A helical minibinder against a Vibrionaceae DUF3261 protein

The starting design was a 75-residue minibinder of four helices, resting against the strands and an adjoining loop of a DUF3261 domain-containing protein from Vibrionaceae. All structures and binding effects described here came from computer prediction, not from experiments.

Target sequence: MKNIRKRTNSMLTLLIASVMLVGCASKPMVQQNQVEIAPNTLVTLPTPAQLGYSLTASQLITATWNKQSHQLPVQLQVDPKRVALAGFSSWGTRILSLDYQDQKVETYVMPGLGATLPDPKQVLFNIMLTLWPINSWQAPLKQVGWQLKQTPNHRQLIDSKGDIIADIDYKNANPLKGEIIFTHHQQHYTIDIKTLQSTQK

Starting binder sequence: DHSEFVPFLKSLNDEQREEFYRLQLKQPTKEHGIDFDEHEKYFAEALKNASPDDKEYYELMLKMVRSFKAILAAQ

Computed backbone of the complex, before any changes:
């Protein structure tokens, strides 16, 4: 942005310009529909509409790392304009949520659980990577030099150096009728997604 | 806030809900740290004293704990 070169009070102009310069220099613009999937690797998410149908799903997500497993019951809702997800404790307290609409991802994690729970933006990335059509991922991943390869009942995420980052195994040809096993080979975690009930429209 | 979990449980039919309970119980009990007898007592008392707005939640939680106990006893 150009500096304003109008004749104004020089003390006030200097103070305002200093604040503006600090604000602009301190926060590079990251698009609000991007997720950092690796250091300095920002991927643009597919749109909600690119799923190709509306979905309501009741799921159980089991994350395993360091030989510990944690379960998260999840309500997922997708329509052409929105992805909404709520994750619950075993007793039904909402502990995590995300809302992706208007090219913006908003997230919530219950205070005090940030180090225990996965980053909601990573949860959104994992769910969309497993459920959205492979064609919706081609442009976003190519932009960062990554690829998603598909074979029957399997997807493989490959970084710009050719390293395998993740494997996704589908226990059913319909991803909503069987377990999905996501394995991250560099961060050494596994996510099991079981859809208990879904409605497609 | 219980507003979203009640619909989650109600979206499941009896067979799907039983599957959900069995999947939750596959986690090691030590990682949960849960005493189901104590939780049953808690939810039974909470239901007895529940406001109208919370009654359905406590009914569902009490049923869930009792289902957990029944599944474990059958193993």
């Amino acid at each position: 942005m150009k500096n304003i070169r109008k004749r104004t009070n020089s003390m006030l102009t200097l103070l305002i310009a200093s604040v503006m310069l600090v604000g602009c220099a301190s926060k590079p613009m990251v698009q609000q529909n991007q997720v950092e999937i690796a250091p300095n690797t920002l991927v643009t998410l597919p749109t909600p509409a690119q799923l190709g149908y509306s979905l309501t799903a009741s799921q159980l997500i089991t994350a395993t790392w360091n030989k510990q497993s944690h379960q998260l019951p999840v309500q997922l809702q997708v329509d052409p304009k929105r992805v909404a997800l709520a994750g619950f404790s075993s007793w039904g307290t909402r502990i995590l949520s995300l809302d992706y609409q208007d090219q913006k991802v908003e997230t919530y994690v219950m205070p005090g659980l940030g180090a225990t729970l996965p980053d909601p933006k990573q949860v959104l990335f994992n769910i969309m990577l497993t459920l959205w059509p492979i064609n919706s991922w081609q442009a976003p991943l190519k932009q960062v030099g990554w690829q998603l390869k598909q074979t029957p009942n399997h997807r493989q995420l490959i970084d710009s150096k050719g390293d395998i980052i993740a494997d996704i195994d589908y226990k059913n040809a319909n991803p909503l009728k069987g377990e999905i096993i996501f394995t991250h080979h560099q961060q050494h975690y596994t996510i099991d997604i079981k859809t208990l009930q879904s409605t497609q429209k | 806030d219980h507003s979203e979990f009640v619909p989650f449980l109600k979206s499941l039919n009896d067979e799907q809900r039983e599957e959900f309970y069995r999947l939750q119980l596959k986690q090691p009990t030590k990682e949960h740290g849960i005493d189901f007898d104590e939780h049953e007592k808690y939810f039974a008392e909470a239901l007895k004293n529940a406001s109208p707005d919370d009654k359905e939640y406590y009914e569902l939680m009490l049923k869930m704990v009792r289902s957990f106990k029944a599944i474990l006893a059958a193993q």

Helices 1 and 2 covered the strands, with binder Phe8 and Phe20 on target Pro73 and its neighbours. Helices 3 and 4 gathered around Trp91 in the target's loop. Binder Glu4 and Glu19 formed salt bridges with target Arg94 and Lys194, respectively. Each trial introduced mutations into the parent, meaning the best binder so far.

The first trial changed phenylalanine 8 to tyrosine and proline 28 to phenylalanine. Phe8 lay against target Ser58, Pro73 and Val74, while Pro28 had no stable contact. The mutant's predicted binding was enhanced, and it became the parent. Tyr8 extended its packing to target Gln59 and Gln75 and hydrogen-bonded to the Gln59 backbone, while Phe28 reached target Ser90 and Trp91. Either the added hydroxyl or the new ring could have helped.

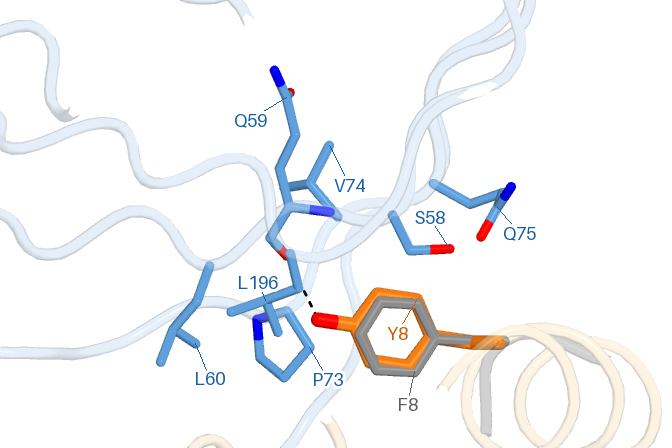
Phenylalanine 8 to tyrosine near target Ser58, Gln59 and Pro73, with the old side chain gray, the new one orange and target residues blue. Dashes in these pictures mark polar contacts in a single prediction; the text counts only contacts that most of the models share.

Trial 2 changed aspartate 1 to glutamate and glutamate 19 to alanine. Asp1 only grazed the target's loop, whereas Glu19 paired with target Lys194. Compared with the parent, these mutations produced far looser modelled binding. No reliable placement was found for the binder. Losing the salt bridge was a plausible cause, though it was not tested alone.

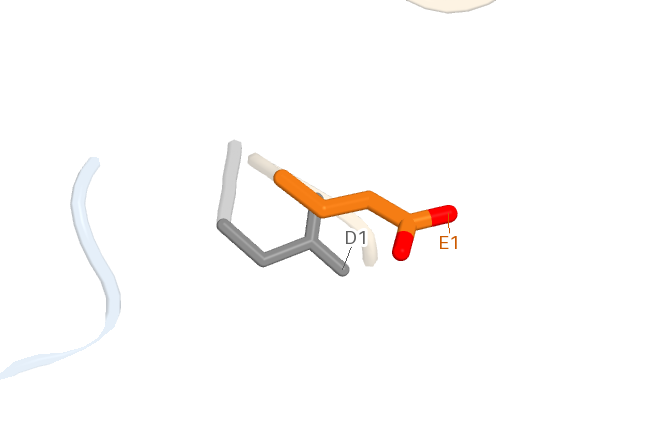
Aspartate 1 to glutamate, overlaid on the parent's pose, with no target residue near enough to draw.

Trial 3 changed leucine 12 to lysine and phenylalanine 20 to leucine. Both original residues touched target Leu196, and Phe20 also covered Leu60 and Pro73. Checked in silico, the pair looked like a major downgrade. The binder sat differently, and neither new residue held a contact. Adding a charge and removing a ring probably disrupted this hydrophobic patch.

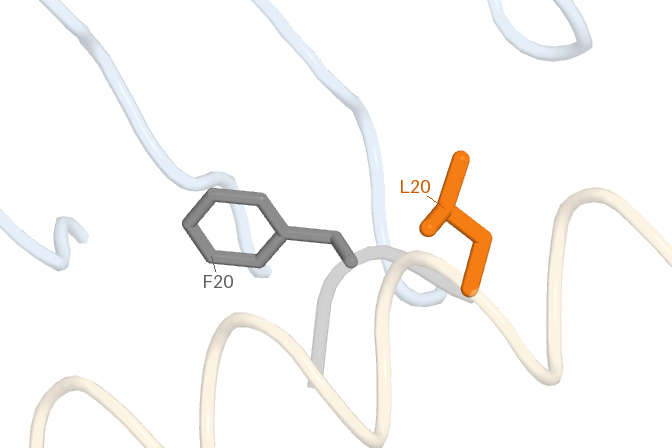
Phenylalanine 20 to leucine, with the parent overlaid on the mutant's pose and no target residue in range.

Trial 4 changed serine 11, which hydrogen-bonded to target Ser58, to arginine. The prediction was that this binder should bind more avidly than the parent, so the mutation was kept. Arg11 packed against target Thr56 and Gln197 and hydrogen-bonded to Gln75. Its length apparently let it span polar residues that serine could not reach.

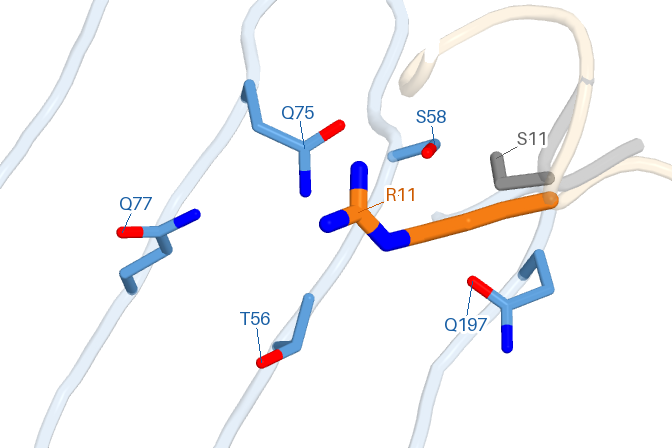
Serine 11 to arginine among target Thr56, Ser58, Gln75 and Gln197.

Trial 5 changed histidine 32, which had no lasting target contact, to alanine. With alanine in place, the binder appeared to match the parent in the model, and the parent was retained. Ala32 made no steady contact either, suggesting that this side chain contributed little in that background.

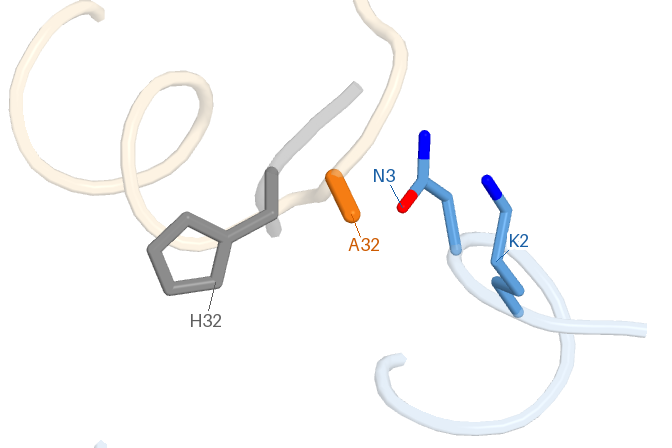
Histidine 32 to alanine, with target Lys2 and Asn3.

Trial 6 changed glutamine 24 to methionine, isoleucine 34 to serine and glutamate 56 to aspartate. Gln24 brushed target Leu60, Gln71, Pro73 and Ser90, while the other two stayed off the interface. Predicted binding was enhanced, and all three mutations were carried forward. Met24 settled against the residues glutamine had only brushed, and binder Lys30 gained a hydrogen bond to the target's Ser69 backbone. Better packing may have helped, but methionine's share was not isolated.

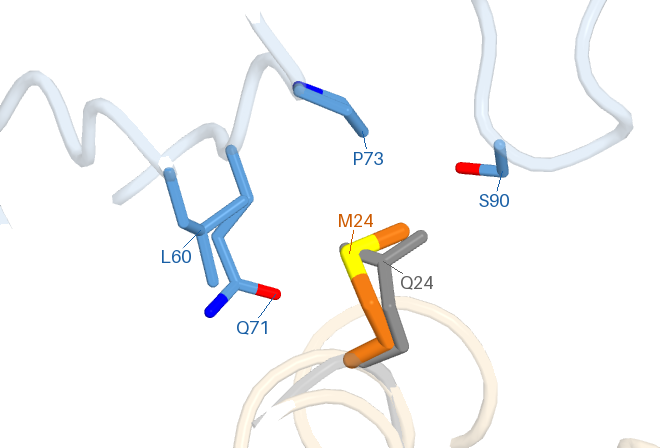
Glutamine 24 to methionine beside target Leu60, Gln71, Pro73 and Ser90.

Trial 7 changed arginine 11 to glutamate and glutamine 27 to valine. Arg11 touched target Thr56 and Gln75, and Gln27 lay against target Gln71. Relative to the parent, the pair gave much looser computed binding. The binder adopted another pose, with both positions out of steady contact. Reversing a charge and shortening a polar side chain may each have removed an anchor.

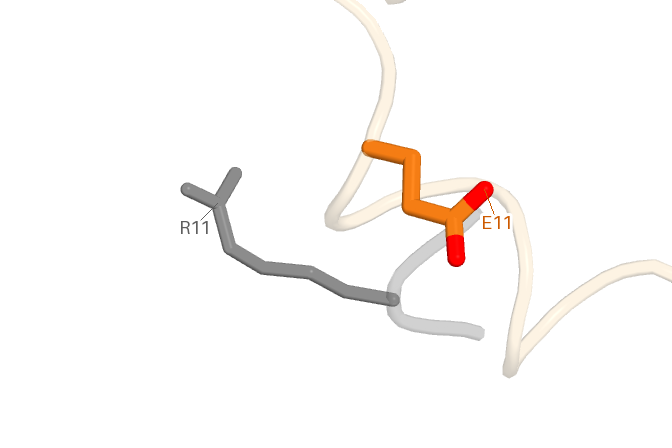
Arginine 11 to glutamate, with the parent overlaid on the mutant's pose and no target residue close enough to show.

Trial 8 changed methionine 24 to glutamine, threonine 29 to glutamine and histidine 32 to leucine. Met24 packed around target Pro73, Thr29 had no regular contact, and His32 skimmed target Trp91. In silico this looked like a wash, so the parent stayed. Gln24 again touched only lightly, Gln29 stayed clear, and Leu32 skimmed Trp91. Tolerance of this reversal cast doubt on methionine as the source of the gain in trial 6.

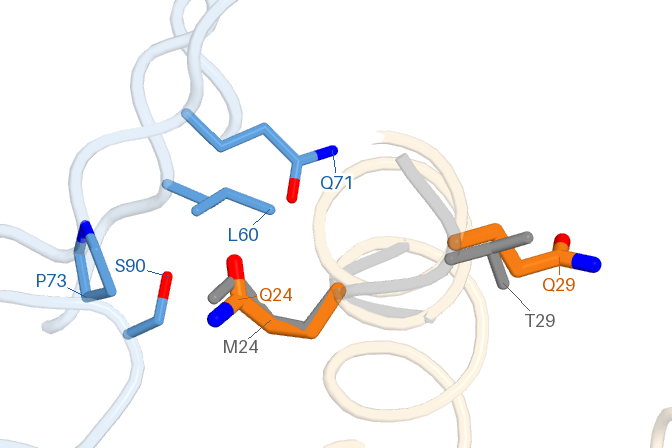
Methionine 24 to glutamine and threonine 29 to glutamine, with target Leu60, Gln71, Pro73 and Ser90.

Trial 9 changed arginine 17 to leucine, methionine 24 to arginine, threonine 29 to glutamate and lysine 55 to arginine. Only Met24 had steady contacts, with target Leu60, Gln71, Pro73 and Ser90. The mutant was expected to bind more avidly than the parent and replaced it. Arg24 kept the packing on Leu60, Gln71 and Pro73 and added hydrogen bonds to Gln71 and Ser90, while the other new residues stayed off the target. A hydrocarbon stem with a polar tip seemed suited to this mixed surface, although the accompanying mutations may have contributed.

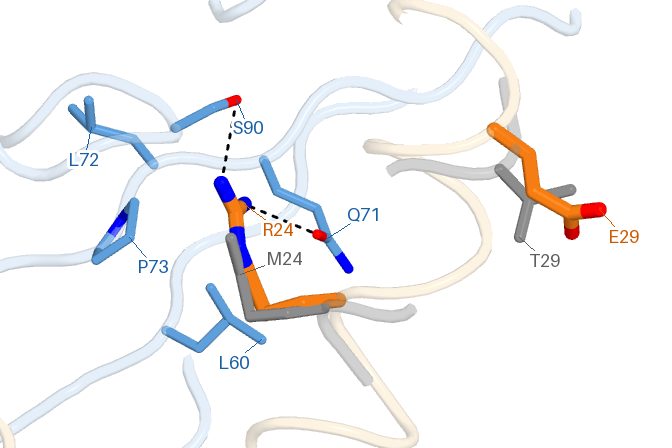
Methionine 24 to arginine and threonine 29 to glutamate, with target Leu60, Gln71, Pro73 and Ser90.

Trial 10 changed glutamine 16 to valine, arginine 24 to methionine and histidine 39 to tryptophan. Gln16 hydrogen-bonded to the target's Leu196 backbone, Arg24 bridged target Gln71 and Ser90, and His39 touched target Trp91. With these in place, the binder appeared to underperform the parent badly in the model. Val16 and Met24 still packed but lost those hydrogen bonds. Trp39 touched target Trp91, while binder Phe28 and His32 lost their respective packing and hydrogen bond to it. Both lost polar bonds and crowding were possible causes.

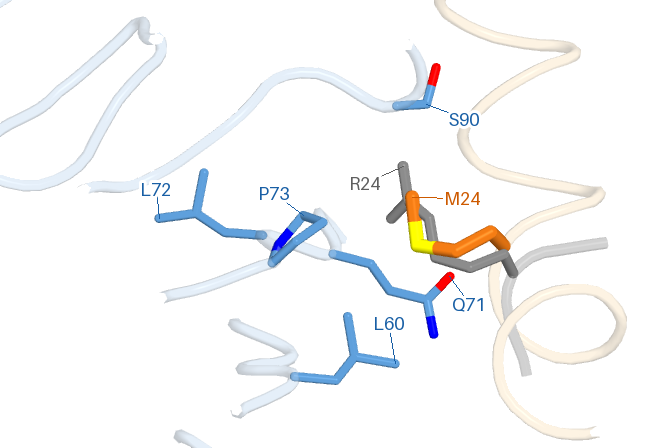
Arginine 24 to methionine near target Leu60, Gln71, Pro73 and Ser90.

Trial 11 changed phenylalanine 5 to lysine, glutamate 19 to serine, glutamine 27 to aspartate and glutamate 31 to aspartate. In order, the old residues contacted target Phe88 and Gly92, Lys194 and Leu196, Gln71, and Ser90. Predicted binding was greatly diminished, and the model could not place the binder with confidence. As in trial 2, the partner for target Lys194 was gone, but losing an aromatic contact could have mattered as much.

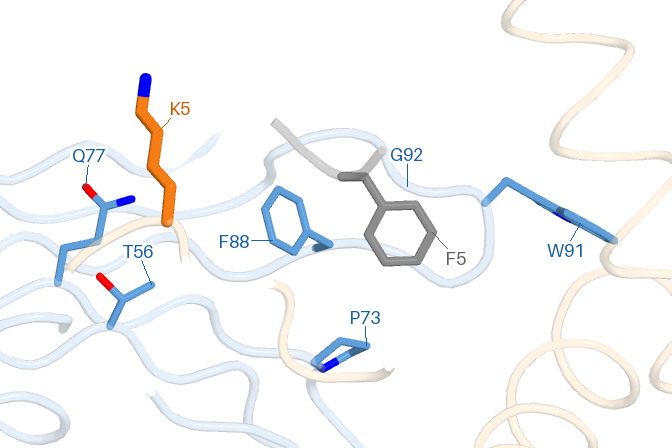
Phenylalanine 5 to lysine, overlaid on the parent's pose, near target Phe88, Trp91 and Gly92.

Trial 12 changed glutamate 4 to aspartate and phenylalanine 5 to tyrosine. Both old residues touched target Phe88, with Glu4 also pairing with Arg94 and Phe5 touching Gly92. The mutations produced modelled binding about equivalent to the parent's and were not adopted. All those contacts survived, presumably because the charge and the ring were conserved.

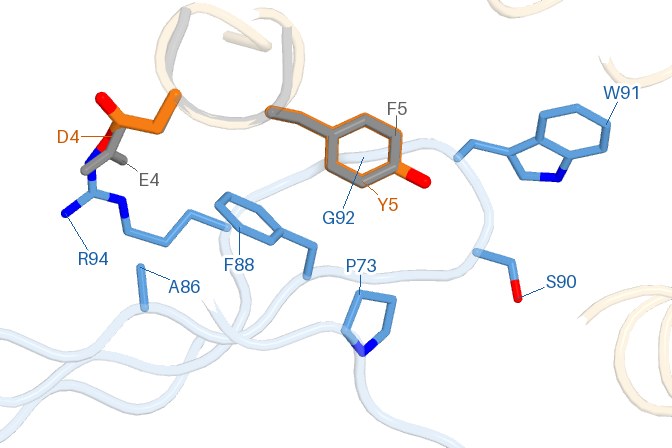
Glutamate 4 to aspartate and phenylalanine 5 to tyrosine beside target Phe88, Gly92 and Arg94.

Trial 13 changed tyrosine 8 to threonine. Tyr8 covered target Ser58, Gln59, Pro73, Val74, Gln75 and Phe88. Checked in silico, this looked like a severe downgrade. Thr8 kept a backbone hydrogen bond to Ser58 and formed another bond to Gln75, but it packed only against Gln75 and lost the bond to Gln59. A small hydroxyl-bearing residue evidently could not replace the broad ring.

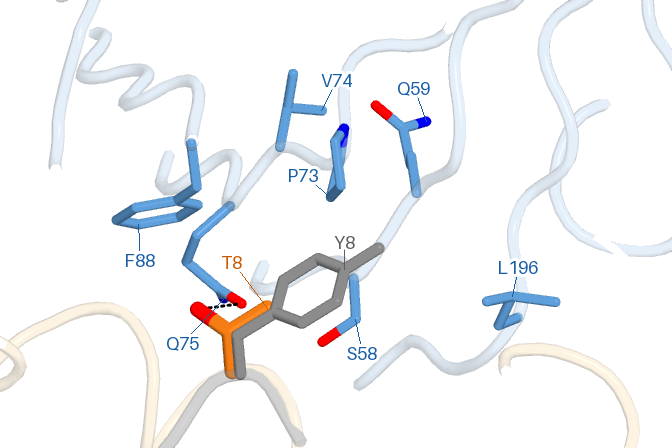
Tyrosine 8 to threonine among target Ser58, Gln59, Pro73, Gln75 and Phe88.

Trial 14 changed histidine 2 to tryptophan, arginine 11 to serine and lysine 30 to leucine. His2 grazed the target's loop, Arg11 touched target Thr56, Gln75 and Gln197, and Lys30 bonded to the target's Ser69 backbone. This binder was predicted to bind less avidly than the parent. Trp2 found new packing on target Gln77 and Ala84 through Ala86, but Ser11 reached only Ser58, and Leu30 lost the hydrogen bond. In light of trial 4, removing arginine probably contributed.

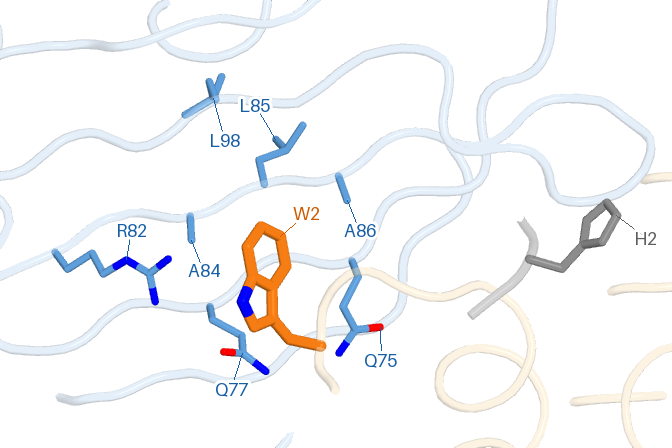
Histidine 2 to tryptophan, with the parent overlaid on the mutant's pose, near target Gln77, Ala84, Leu85 and Ala86.

Trial 15 changed glutamate 4 to tyrosine, leucine 12 to arginine, arginine 24 to isoleucine and glutamate 31 to aspartate. Glu4 paired with target Arg94, Leu12 touched target Leu196, and Arg24 and Glu31 both bonded to target Ser90. With these in place, the binder appeared to underperform the parent computationally. Asp31 kept its bond and Arg12 still packed, but Tyr4 lost the salt bridge and Ile24 made no hydrogen bonds. Binder Tyr8, Arg11 and Gln16 also lost hydrogen bonds, suggesting a broadly weakened polar network.

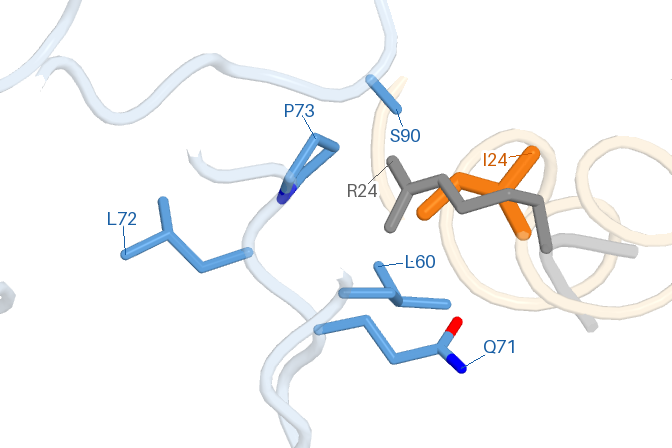
Arginine 24 to isoleucine near target Leu60, Gln71, Pro73 and Ser90.

The best design was therefore the parent from trial 9, combining the mutations of trials 1, 4, 6 and 9. It had a confidently modelled interface and far better predicted binding than the start.

Final binder sequence: DHSEFVPYLKRLNDEQLEEFYRLRLKQFEKEHGSDFDEHEKYFAEALKNASPDDRDYYELMLKMVRSFKAILAAQ

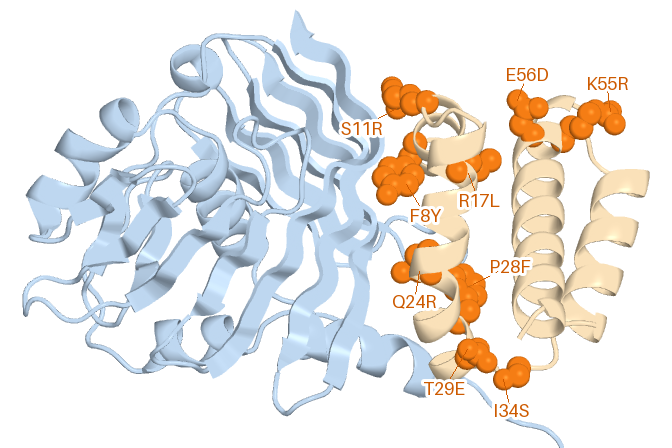
The final complex, with the target pale blue, the binder pale orange and side chains that differ from the start as orange spheres.

The predictions favored a large aromatic residue at binder position 8, over target Ser58 and Pro73, and arginine at position 11, reaching target Gln75. Single mutations supported both preferences. Combined mutations suggested keeping binder Leu12 and Phe20 on target Leu196, a ring at position 5 against target Phe88, and acids at positions 4 and 19 facing target Arg94 and Lys194. They also favored binder Arg24 between target Gln71 and Ser90, with polar Gln16, Gln27 and Lys30 along the strands. Target Trp91 remained enclosed by binder Phe28, His39, Phe43, Tyr57, Met61, Met64 and Val65, though most of these were never varied. The changes to avoid, by these predictions, were shrinking the aromatic anchors, removing the paired charges, and trading hydrogen-bonding side chains for purely hydrophobic ones on the polar parts of the strands.